Biochemist: An aspartate in a target loop meets both chains of our starting antibody Fv. The target is a fimbrial protein from Xanthomonadaceae.

Target sequence: MFLTASVLIAMSGPADALQWFSGRVTSIEATYMPARIPFRLSEGNTACPIGKALNWANPSVDNNKAIYAALMTSLTTGKRINFVIEDNDVTCTGRFIYLED

Starting design: VH: QVQLVQSGAEVKKPGSSVKVSCKASGGSFKFSIFSWVRQAPGQGLEYLGYILVMPDDERYNQKFKGRVTITADKSTSTAYMELSSLRSEDTAVYYCARTELSYNGSSSFAYWGQGTMVTVSS VL: DVVMTQSPLSLPVTLGQPASISCRSSQSLLNSNGNTYLYWFQQRPGQSPRRLIYKASNRASGVPDRFSGSGSGTDFTLKISRVEAEDVGVYYCMQTLQFPNTFGQGTKLEIK

In silico complex, binder last:
Amino acid sequence: MFLTASVLIAMSGPADALQWFSGRVTSIEATYMPARIPFRLSEGNTACPIGKALNWANPSVDNNKAIYAALMTSLTTGKRINFVIEDNDVTCTGRFIYLED
Amino acid sequence: QVQLVQSGAEVKKPGSSVKVSCKASGGSFKFSIFSWVRQAPGQGLEYLGYILVMPDDERYNQKFKGRVTITADKSTSTAYMELSSLRSEDTAVYYCARTELSYNGSSSFAYWGQGTMVTVSS
Amino acid sequence: DVVMTQSPLSLPVTLGQPASISCRSSQSLLNSNGNTYLYWFQQRPGQSPRRLIYKASNRASGVPDRFSGSGSGTDFTLKISRVEAEDVGVYYCMQTLQFPNTFGQGTKLEIK
């Protein structure tokens, strides 16, 4: 995992400028696996309103597969996820993501 | 009224460790980033690292070669910075600073603690 | 690490006159999301740093409107339109685009 340091640079942008919102997964686009995962949540914010596709696109294929499983868990169980983006990132690309009850 | 109150001054011997606390009140501790910055006497500011409280993600300036550890305790709303293997050049005032995440933005480095003087001497 | 260079390092100013502080980064602070990750802080004697400007040009809450930030890419400026006695202190720029965050050396503003 440390051998992906150049890959992690793309994922480790400014942490001091983040926004978050949460919701349950309402749709997942499997078409682009393993490169990226478009998906939607039941809630949103100003940058990423309800109905706008959110995106998970880590350079690590293994990470993308693990996040896909977490999104499927939310879709099937109704458990909420927290989705963290950079300030006003209108591409709605996730920086952090996690399930919680 | 977000407020950050740090622990008191410390005098330490070389080779020992120090753990500085930063007690937060107001705002949402859970949706915060706590950063640590130090200032040697008469010198400028130096960034040590941060913790994003949720999902508990931390990052350290490699200048410190793993000597720094940053943690957060949600139950007490307190962030901590521990610096080990202290050297005389670690003598400085240590500050915590808080970024709050929100629904539509973040308030980056908006709140600072009062500082904690750490003196490393024989 | 991104190197942040401030000038001048010492800035004596007459009360009521404008002041200008320059900050230059060794690489662009513009992120692909359109944000510029440059901050200005004021540190009064014996006090903690206080945020003045965030994301290059946005004045923080409670900061007087005589303070303004400008610039883009690698060149940034903090301006005080009319210096007051309470403005004495050291001013720092900081970048957050590339970890670790780095500060400029500081500019000490004094009243002549």
């Amino acid at each position: 995992m440390f051998l992906t340091a150049s890959v992690l640079i793309a994922m480790s942008g400014p942490a001091d400028a983040l926004q978050w919102f949460s919701g349950r997964v309402t749709s997942i686009e499997a078409t682009y696996m393993p490169a990226r995962i478009p998906f939607r949540l039941s809630e949103g914010n100003t940058a990423c309103p309800i109905g706008k596709a959110l995106n998970w696109a880590n350079p690590s294929v293994d990470n993308n597969k693990a996040i896909y499983a977490a999104l499927m868990t939310s879709l099937t169980t109704g458990k909420r996820i927290n989705f963290v983006i950079e300030d006003n990132d209108v591409t709605c690309t996730g920086r952090f993501i996690y399930l919680e009850d | 009224q977000v407020q950050l109150v740090q622990s008191g001054a410390e005098v330490k011997k070389p080779g020992s460790s120090v753990k500085v606390s930063c007690k937060a009140s107001g705002g949402s501790f859970k949706f915060s980033i706590f950063s640590w910055v130090r200032q040697a006497p008469g010198q400028g500011l130096e960034y040590l690292g941060y913790i994003l409280v949720m999902p508990d993600d931390e990052r350290y300036n490699q200048k410190f070669k793993g000597r720094v550890t940053i943690t957060a305790d949600k139950s007490t709303s307190t962030a901590y910075m521990e610096l080990s293997s202290l050297r005389s050049e670690d003598t400085a005032v240590y500050y915590c600073a808080r970024t709050e995440l929100s629904y539509n933005g973040s308030s980056s480095f908006a709140y600072w603690g009062q500082g904690t003087m750490v003196t490393v001497s024989s | 690490d991104v190197v942040m260079t401030q000038s001048p390092l010492s800035l004596p100013v007459t009360l009521g006159q404008p002041a200008s502080i320059s900050c230059r980064s060794s690489q662009s602070l513009l992120n692909s999301n359109g944000n510029t990750y440059l901050y200005w802080f004021q540190q009064r004697p014996g006090q903690s740093p206080r945020r003045l400007i965030y994301k290059a040009s946005n004045r923080a809450s409670g900061v007087p409107d005589r303070f303004s930030g400008s610039g883009s890419g690698t060149d940034f400026t903090l301006k005080i339109s009319r210096v007051e006695a309470e403005d004495v202190g050291v001013y720092y720029c900081m970048q957050t685009l590339q970890f670790p965050n780095t500060f400029g050396q500081g500019t000490k503003l004094e009243i002549k």

Structural biologist: That is target Asp16, numbering sequentially along each chain, as we also do for the antibody. Every structure and change in binding here is computed, not measured.

Biochemist: The first step is heavy Asp57→Phe + heavy Ser102→Gly. What happens?

Structural biologist: Predicted binding is improved, making this the running best. Heavy Asp57 only grazes target Phe96, whereas phenylalanine finds a nonpolar partner in target Met11. Glycine turns a marginal contact into a backbone-to-backbone hydrogen bond with target Trp20, perhaps through added flexibility. Either substitution could be responsible.

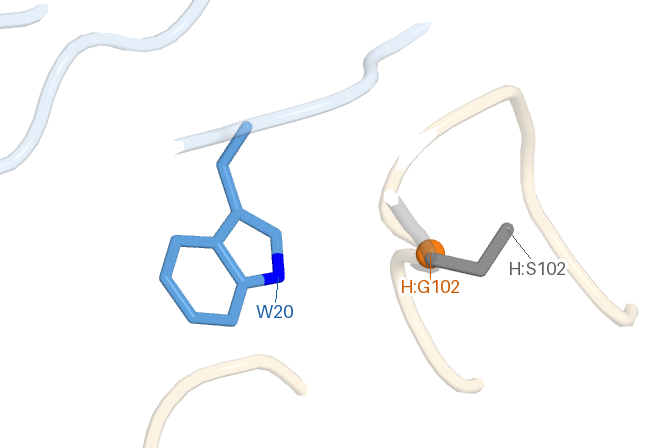
Heavy Ser102→Gly beside target Trp20, with the old side chain gray, the new residue orange and the target blue. Dashes in these pictures mark polar contacts in a single prediction; the text goes by what most predictions agree on, which may be fewer bonds.

Biochemist: And heavy Ser108→Tyr?

Structural biologist: It is computed to be unfavorable and is dropped. Tyrosine still lies against target Asp16 but loses serine's hydrogen bond to it, and the ring may crowd the site.

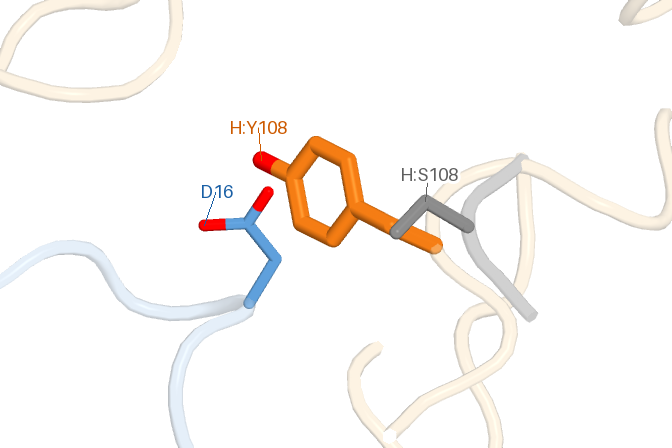
Heavy Ser108→Tyr beside target Asp16.

Biochemist: What about heavy Ser106→Asn + heavy Ser108→Asp?

Structural biologist: Predicted binding is greatly reduced, so both serines stay. They hydrogen-bond to the target's Leu18 backbone and Asp16, respectively. The variant cannot be placed reliably, leaving repulsion between the aspartates only a guess.

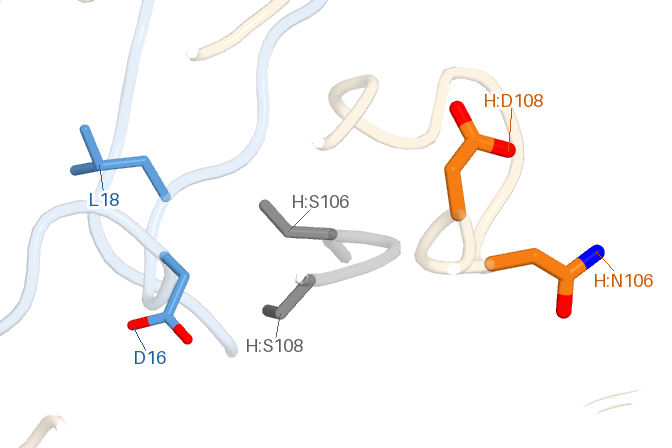
Heavy Ser106→Asn + heavy Ser108→Asp, laid onto the earlier pose near target Asp16 and Leu18.

Biochemist: How does light Asn35→Leu fare?

Structural biologist: Predicted binding is essentially unchanged, and asparagine stays. Both side chains merely brush target Asp87 and Asn88.

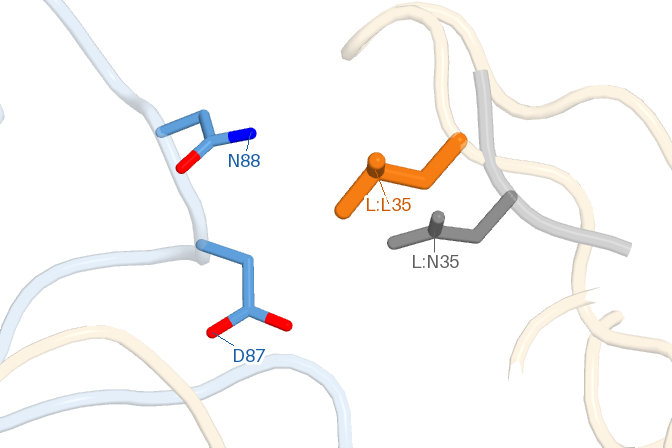
Light Asn35→Leu near target Asp87 and Asn88.

Biochemist: And heavy Tyr103→Arg, in CDR-H3?

Structural biologist: It is predicted to stabilize the complex and joins the running best. Arginine preserves tyrosine's packing against target Phe21 and Asn45 and its hydrogen bonds with target Gly44 and Asn45. It adds a salt bridge to target Glu43, the likely source of the gain.

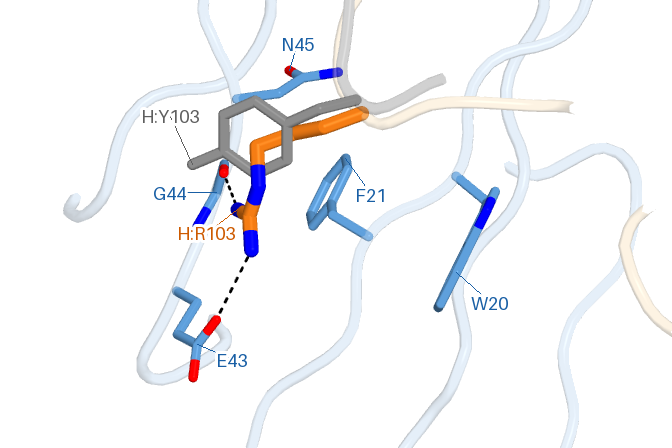
Heavy Tyr103→Arg among target Phe21, Glu43, Gly44 and Asn45.

Biochemist: What of heavy Ser106→Phe + light Tyr37→Glu?

Structural biologist: This is expected to be a much weaker binder and is discarded. The serine hydrogen-bonds to the target backbone at Asp16 and Leu18, while the tyrosine covers target Pro14 and Ala17. Losing these may matter, but the variant's pose is too uncertain to tell.

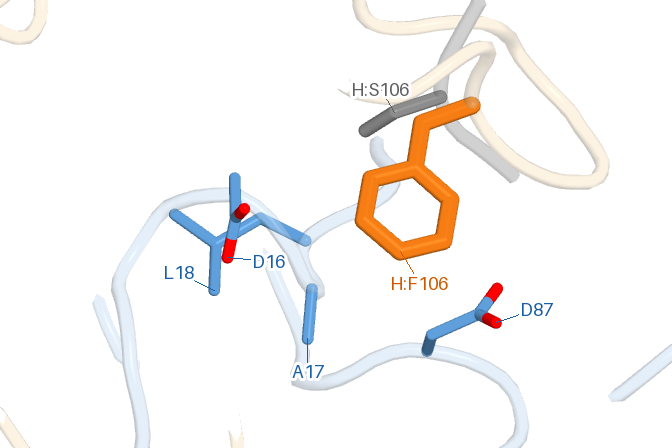
Heavy Ser106→Phe near target Asp16, Ala17 and Leu18.

Biochemist: Next, heavy Leu101→Phe + light Thr96→Arg?

Structural biologist: The pair is inferior by the score, so neither is kept. Phenylalanine retains leucine's contact with target Leu18 and backbone bond to target Trp20. Arginine replaces threonine's hydrogen bond to target Asp16 with a salt bridge and a bond to its backbone. These contacts don't explain the decline.

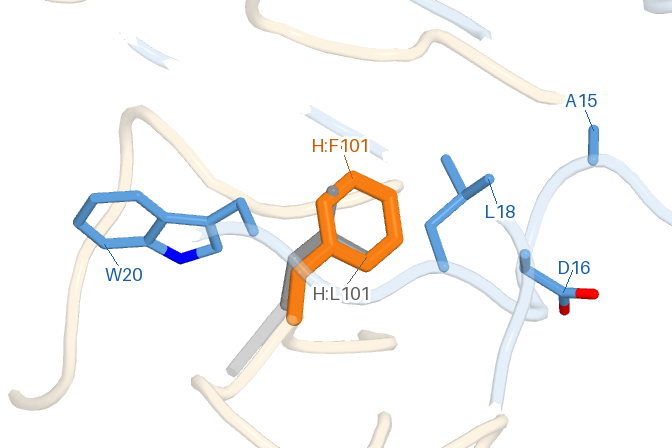
Heavy Leu101→Phe beside target Leu18 and Trp20.

Biochemist: And heavy Arg59→Val + heavy Asn104→Tyr?

Structural biologist: They are predicted to destabilize the complex greatly and are dropped. Valine gives up only a faint contact with target Met11. Tyrosine keeps the backbone bond to target Gln19 but trades asparagine's hydrogen bonds to target Thr46 for packing, possibly a poor exchange. Light Leu97 also leaves target Pro14.

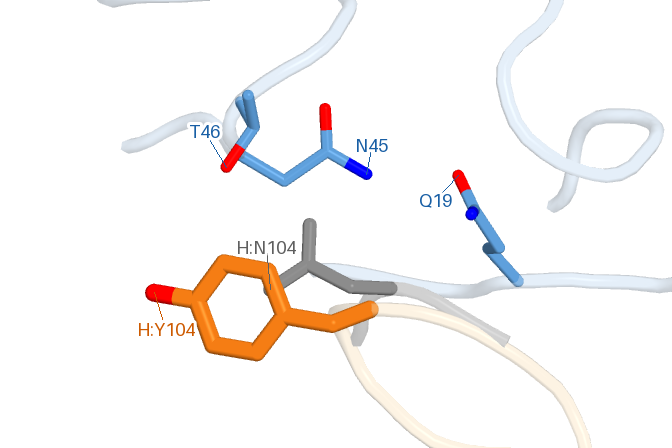
Heavy Asn104→Tyr near target Gln19, Asn45 and Thr46.

Biochemist: What does heavy Asn104→Asp do?

Structural biologist: It is computed to be highly unfavorable, so asparagine stays. Despite its similar shape, aspartate loses the bonds to target Gln19 and Thr46. Heavy Gly102 also loses its bond to target Trp20, and heavy Arg103 its salt bridge. Both replacements suggest that the neutral amide helps anchor this loop.

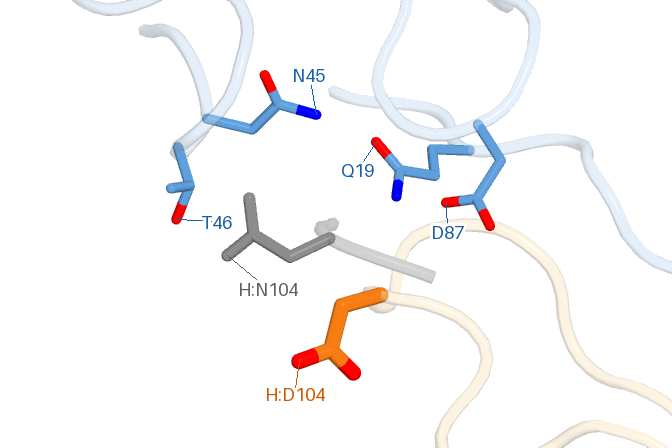
Heavy Asn104→Asp near target Gln19, Thr46 and Asp87.

Biochemist: How about heavy Ser106→Thr + light Tyr39→Ala?

Structural biologist: Predicted binding is reduced, and the running best stands. Threonine keeps serine's bond to the target backbone at Asp16 but only packs against target Leu18. Alanine cannot supply tyrosine's hydrogen bond to target Asp16, and light Leu97 loses target Pro14. Any of these could contribute.

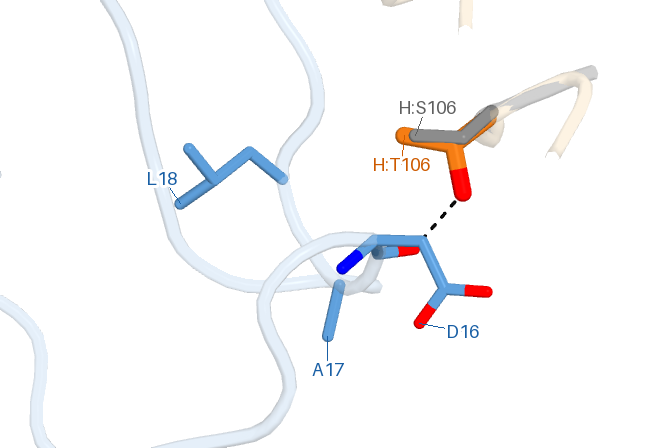
Heavy Ser106→Thr beside target Asp16, Ala17 and Leu18.

Biochemist: And heavy Thr99→Arg?

Structural biologist: By the score it is far inferior, so threonine remains. Threonine scarcely reaches target Asp16, while arginine hydrogen-bonds to the target backbone at Ala15, Asp16 and Leu18. However, heavy Pro55 loses target Phe96 and light Leu97 loses target Pro14, suggesting that the long side chain displaces the target.

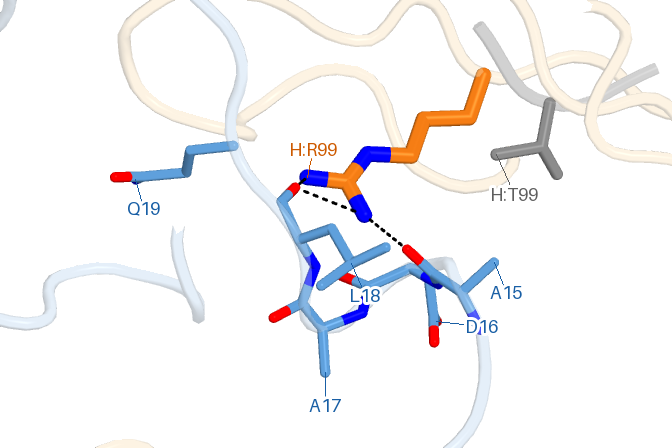
Heavy Thr99→Arg beside target Ala15, Asp16 and Leu18.

Biochemist: What comes of heavy Leu101→Asp + light Leu97→Phe?

Structural biologist: A much weaker binder is expected, and both leucines stay. Aspartate loses the packing against target Leu18 and the backbone bond to target Trp20, plausibly because charge suits that nonpolar patch poorly. Phenylalanine only skims target Pro14, where light Leu97 rests.

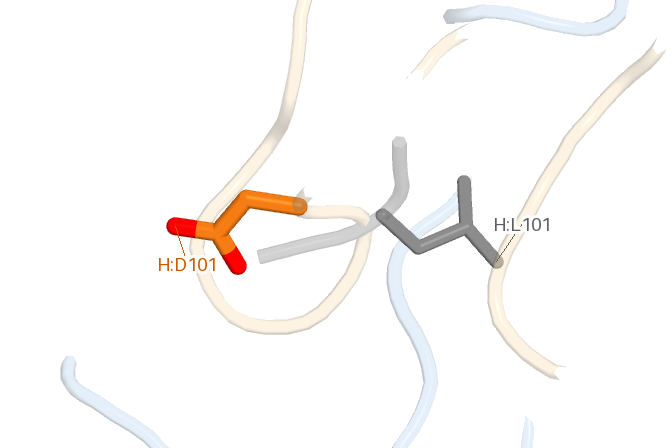
Heavy Leu101→Asp, with the old binder laid onto the new pose and no target residue close enough to draw.

Biochemist: And heavy Asp56→Gly?

Structural biologist: Predicted binding is about the same, so it is not adopted. Neither residue steadily touches the target, and a new backbone bond from heavy Met54 to target Tyr98 brings no evident benefit.

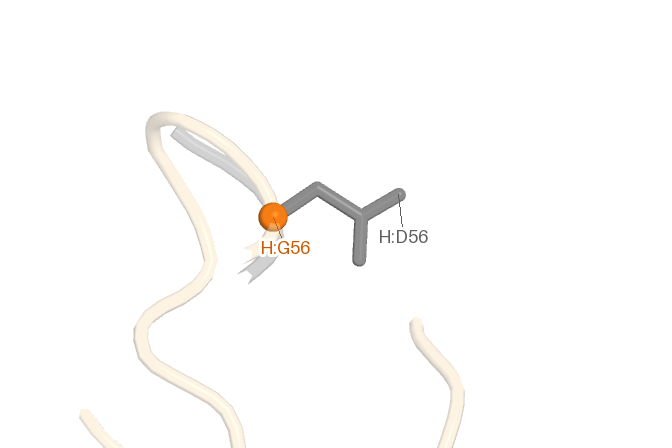
Heavy Asp56→Gly, with no target residue close enough to draw.

Biochemist: What about heavy Ser108→Ala + light Asn31→Tyr?

Structural biologist: This step is computed to be favorable and becomes the running best. The serine by now only packs against target Asp16, as alanine does. Where asparagine hardly reaches target Pro14, tyrosine lies against target Gly13, Pro14 and Glu86 and hydrogen-bonds to that glutamate. Light Asn33 gains a backbone bond to target Asn88, and light Tyr37 reaches target Asp16. Neither substitution's share is isolated.

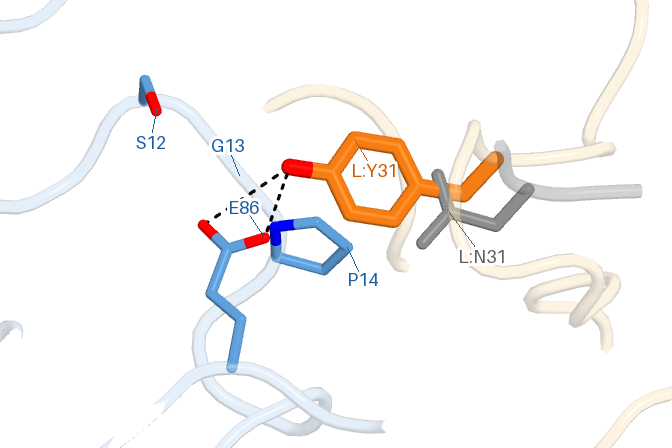
Light Asn31→Tyr beside target Gly13, Pro14 and Glu86.

Biochemist: Then heavy Ala108→Lys + light Tyr37→Leu?

Structural biologist: Predicted binding is sharply reduced, and both are rejected. Lysine adds a bond to the backbone of target Asp16, but light Tyr39 and light Thr96 lose their hydrogen bonds to that residue, perhaps through crowding. Leucine keeps tyrosine's contact with target Pro14 but misses target Asp16 and Ala17.

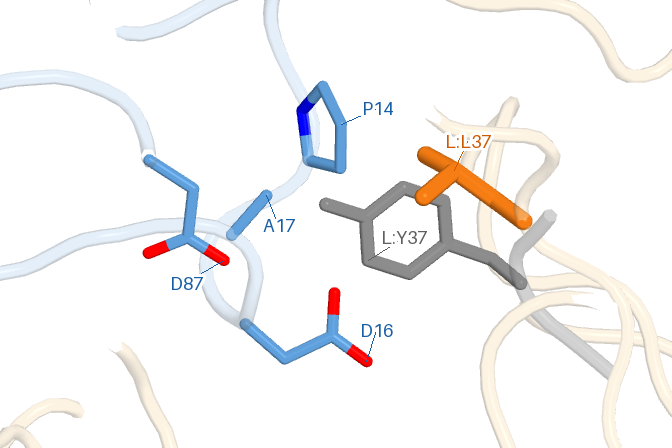
Light Tyr37→Leu near target Pro14, Asp16 and Ala17.

Biochemist: And heavy Arg59→Tyr + light Tyr37→Phe?

Structural biologist: Together they are predicted to destabilize the complex, so neither carries forward. Phenylalanine preserves the ring's packing, while the faint contact of heavy Arg59 with target Met11 disappears, as does the bond from light Asn33 to target Asn88. The cause remains unclear.

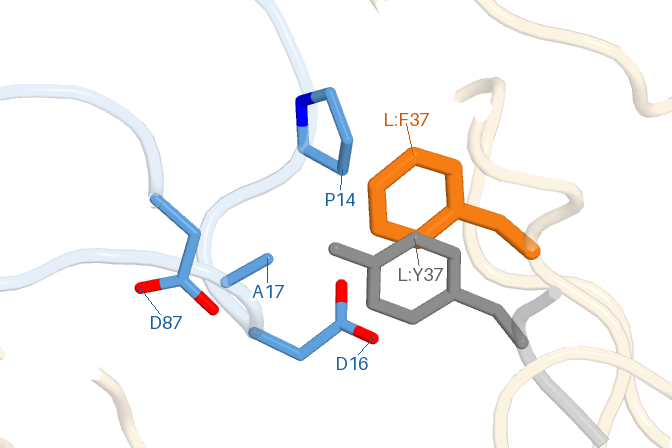
Light Tyr37→Phe near target Pro14, Asp16 and Ala17.

Biochemist: How does heavy Met54→Ser + heavy Gly105→Ile fare?

Structural biologist: It is inferior by the score and is set aside. Serine still meets target Tyr98, and isoleucine, like glycine, hardly engages the target. The cost may be indirect: heavy Phe31 loses target Tyr98, light Asn33 loses its bond to target Asn88, and heavy Ser106 shifts its bond from target Asp16 to Leu18.

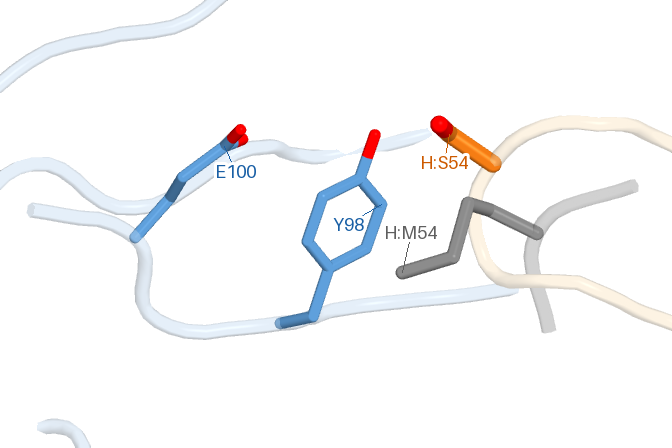
Heavy Met54→Ser near target Tyr98 and Glu100.

Biochemist: Which design is best overall?

Structural biologist: The one carrying heavy Asp57→Phe + heavy Ser102→Gly + heavy Tyr103→Arg + heavy Ser108→Ala + light Asn31→Tyr. It is expected to be a much stronger binder than the start, with moderate confidence in the modelled interface.

Final design: VH: QVQLVQSGAEVKKPGSSVKVSCKASGGSFKFSIFSWVRQAPGQGLEYLGYILVMPDFERYNQKFKGRVTITADKSTSTAYMELSSLRSEDTAVYYCARTELGRNGSSAFAYWGQGTMVTVSS VL: DVVMTQSPLSLPVTLGQPASISCRSSQSLLYSNGNTYLYWFQQRPGQSPRRLIYKASNRASGVPDRFSGSGSGTDFTLKISRVEAEDVGVYYCMQTLQFPNTFGQGTKLEIK

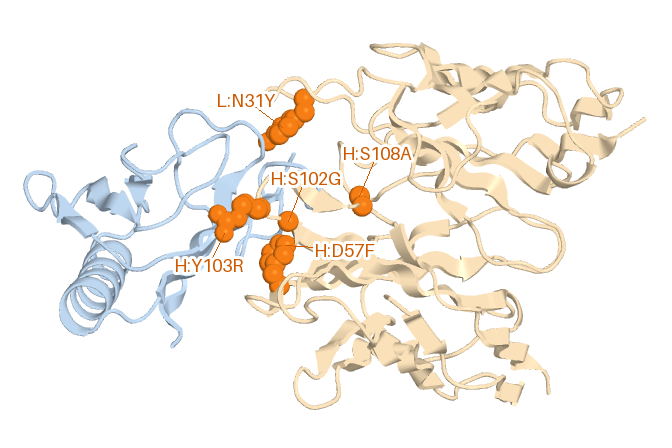
The whole final complex, with the target pale blue, the binder pale orange and side chains that differ from the start as orange spheres.

Biochemist: So what does this target want from a binder?

Structural biologist: The predictions favor neutral partners around target Asp16: hydroxyls at light Tyr39, light Thr96 and heavy Ser106, and small residues at heavy positions 99 and 108. Along CDR-H3, they favor heavy Leu101 against target Leu18, heavy Gly102 pairing with target Trp20, heavy Arg103 reaching target Glu43, and the amide of heavy Asn104 bonding to target Thr46. The preferred design also sets light Tyr31, Tyr37 and Leu97 against target Pro14, and nonpolar CDR-H2 residues against target Met11, Phe96 and Tyr98. The predictions argue against aspartate at heavy position 104 and, less directly, at heavy 101 or 108. They also discourage introducing bulky side chains beside target Asp16, even positively charged ones.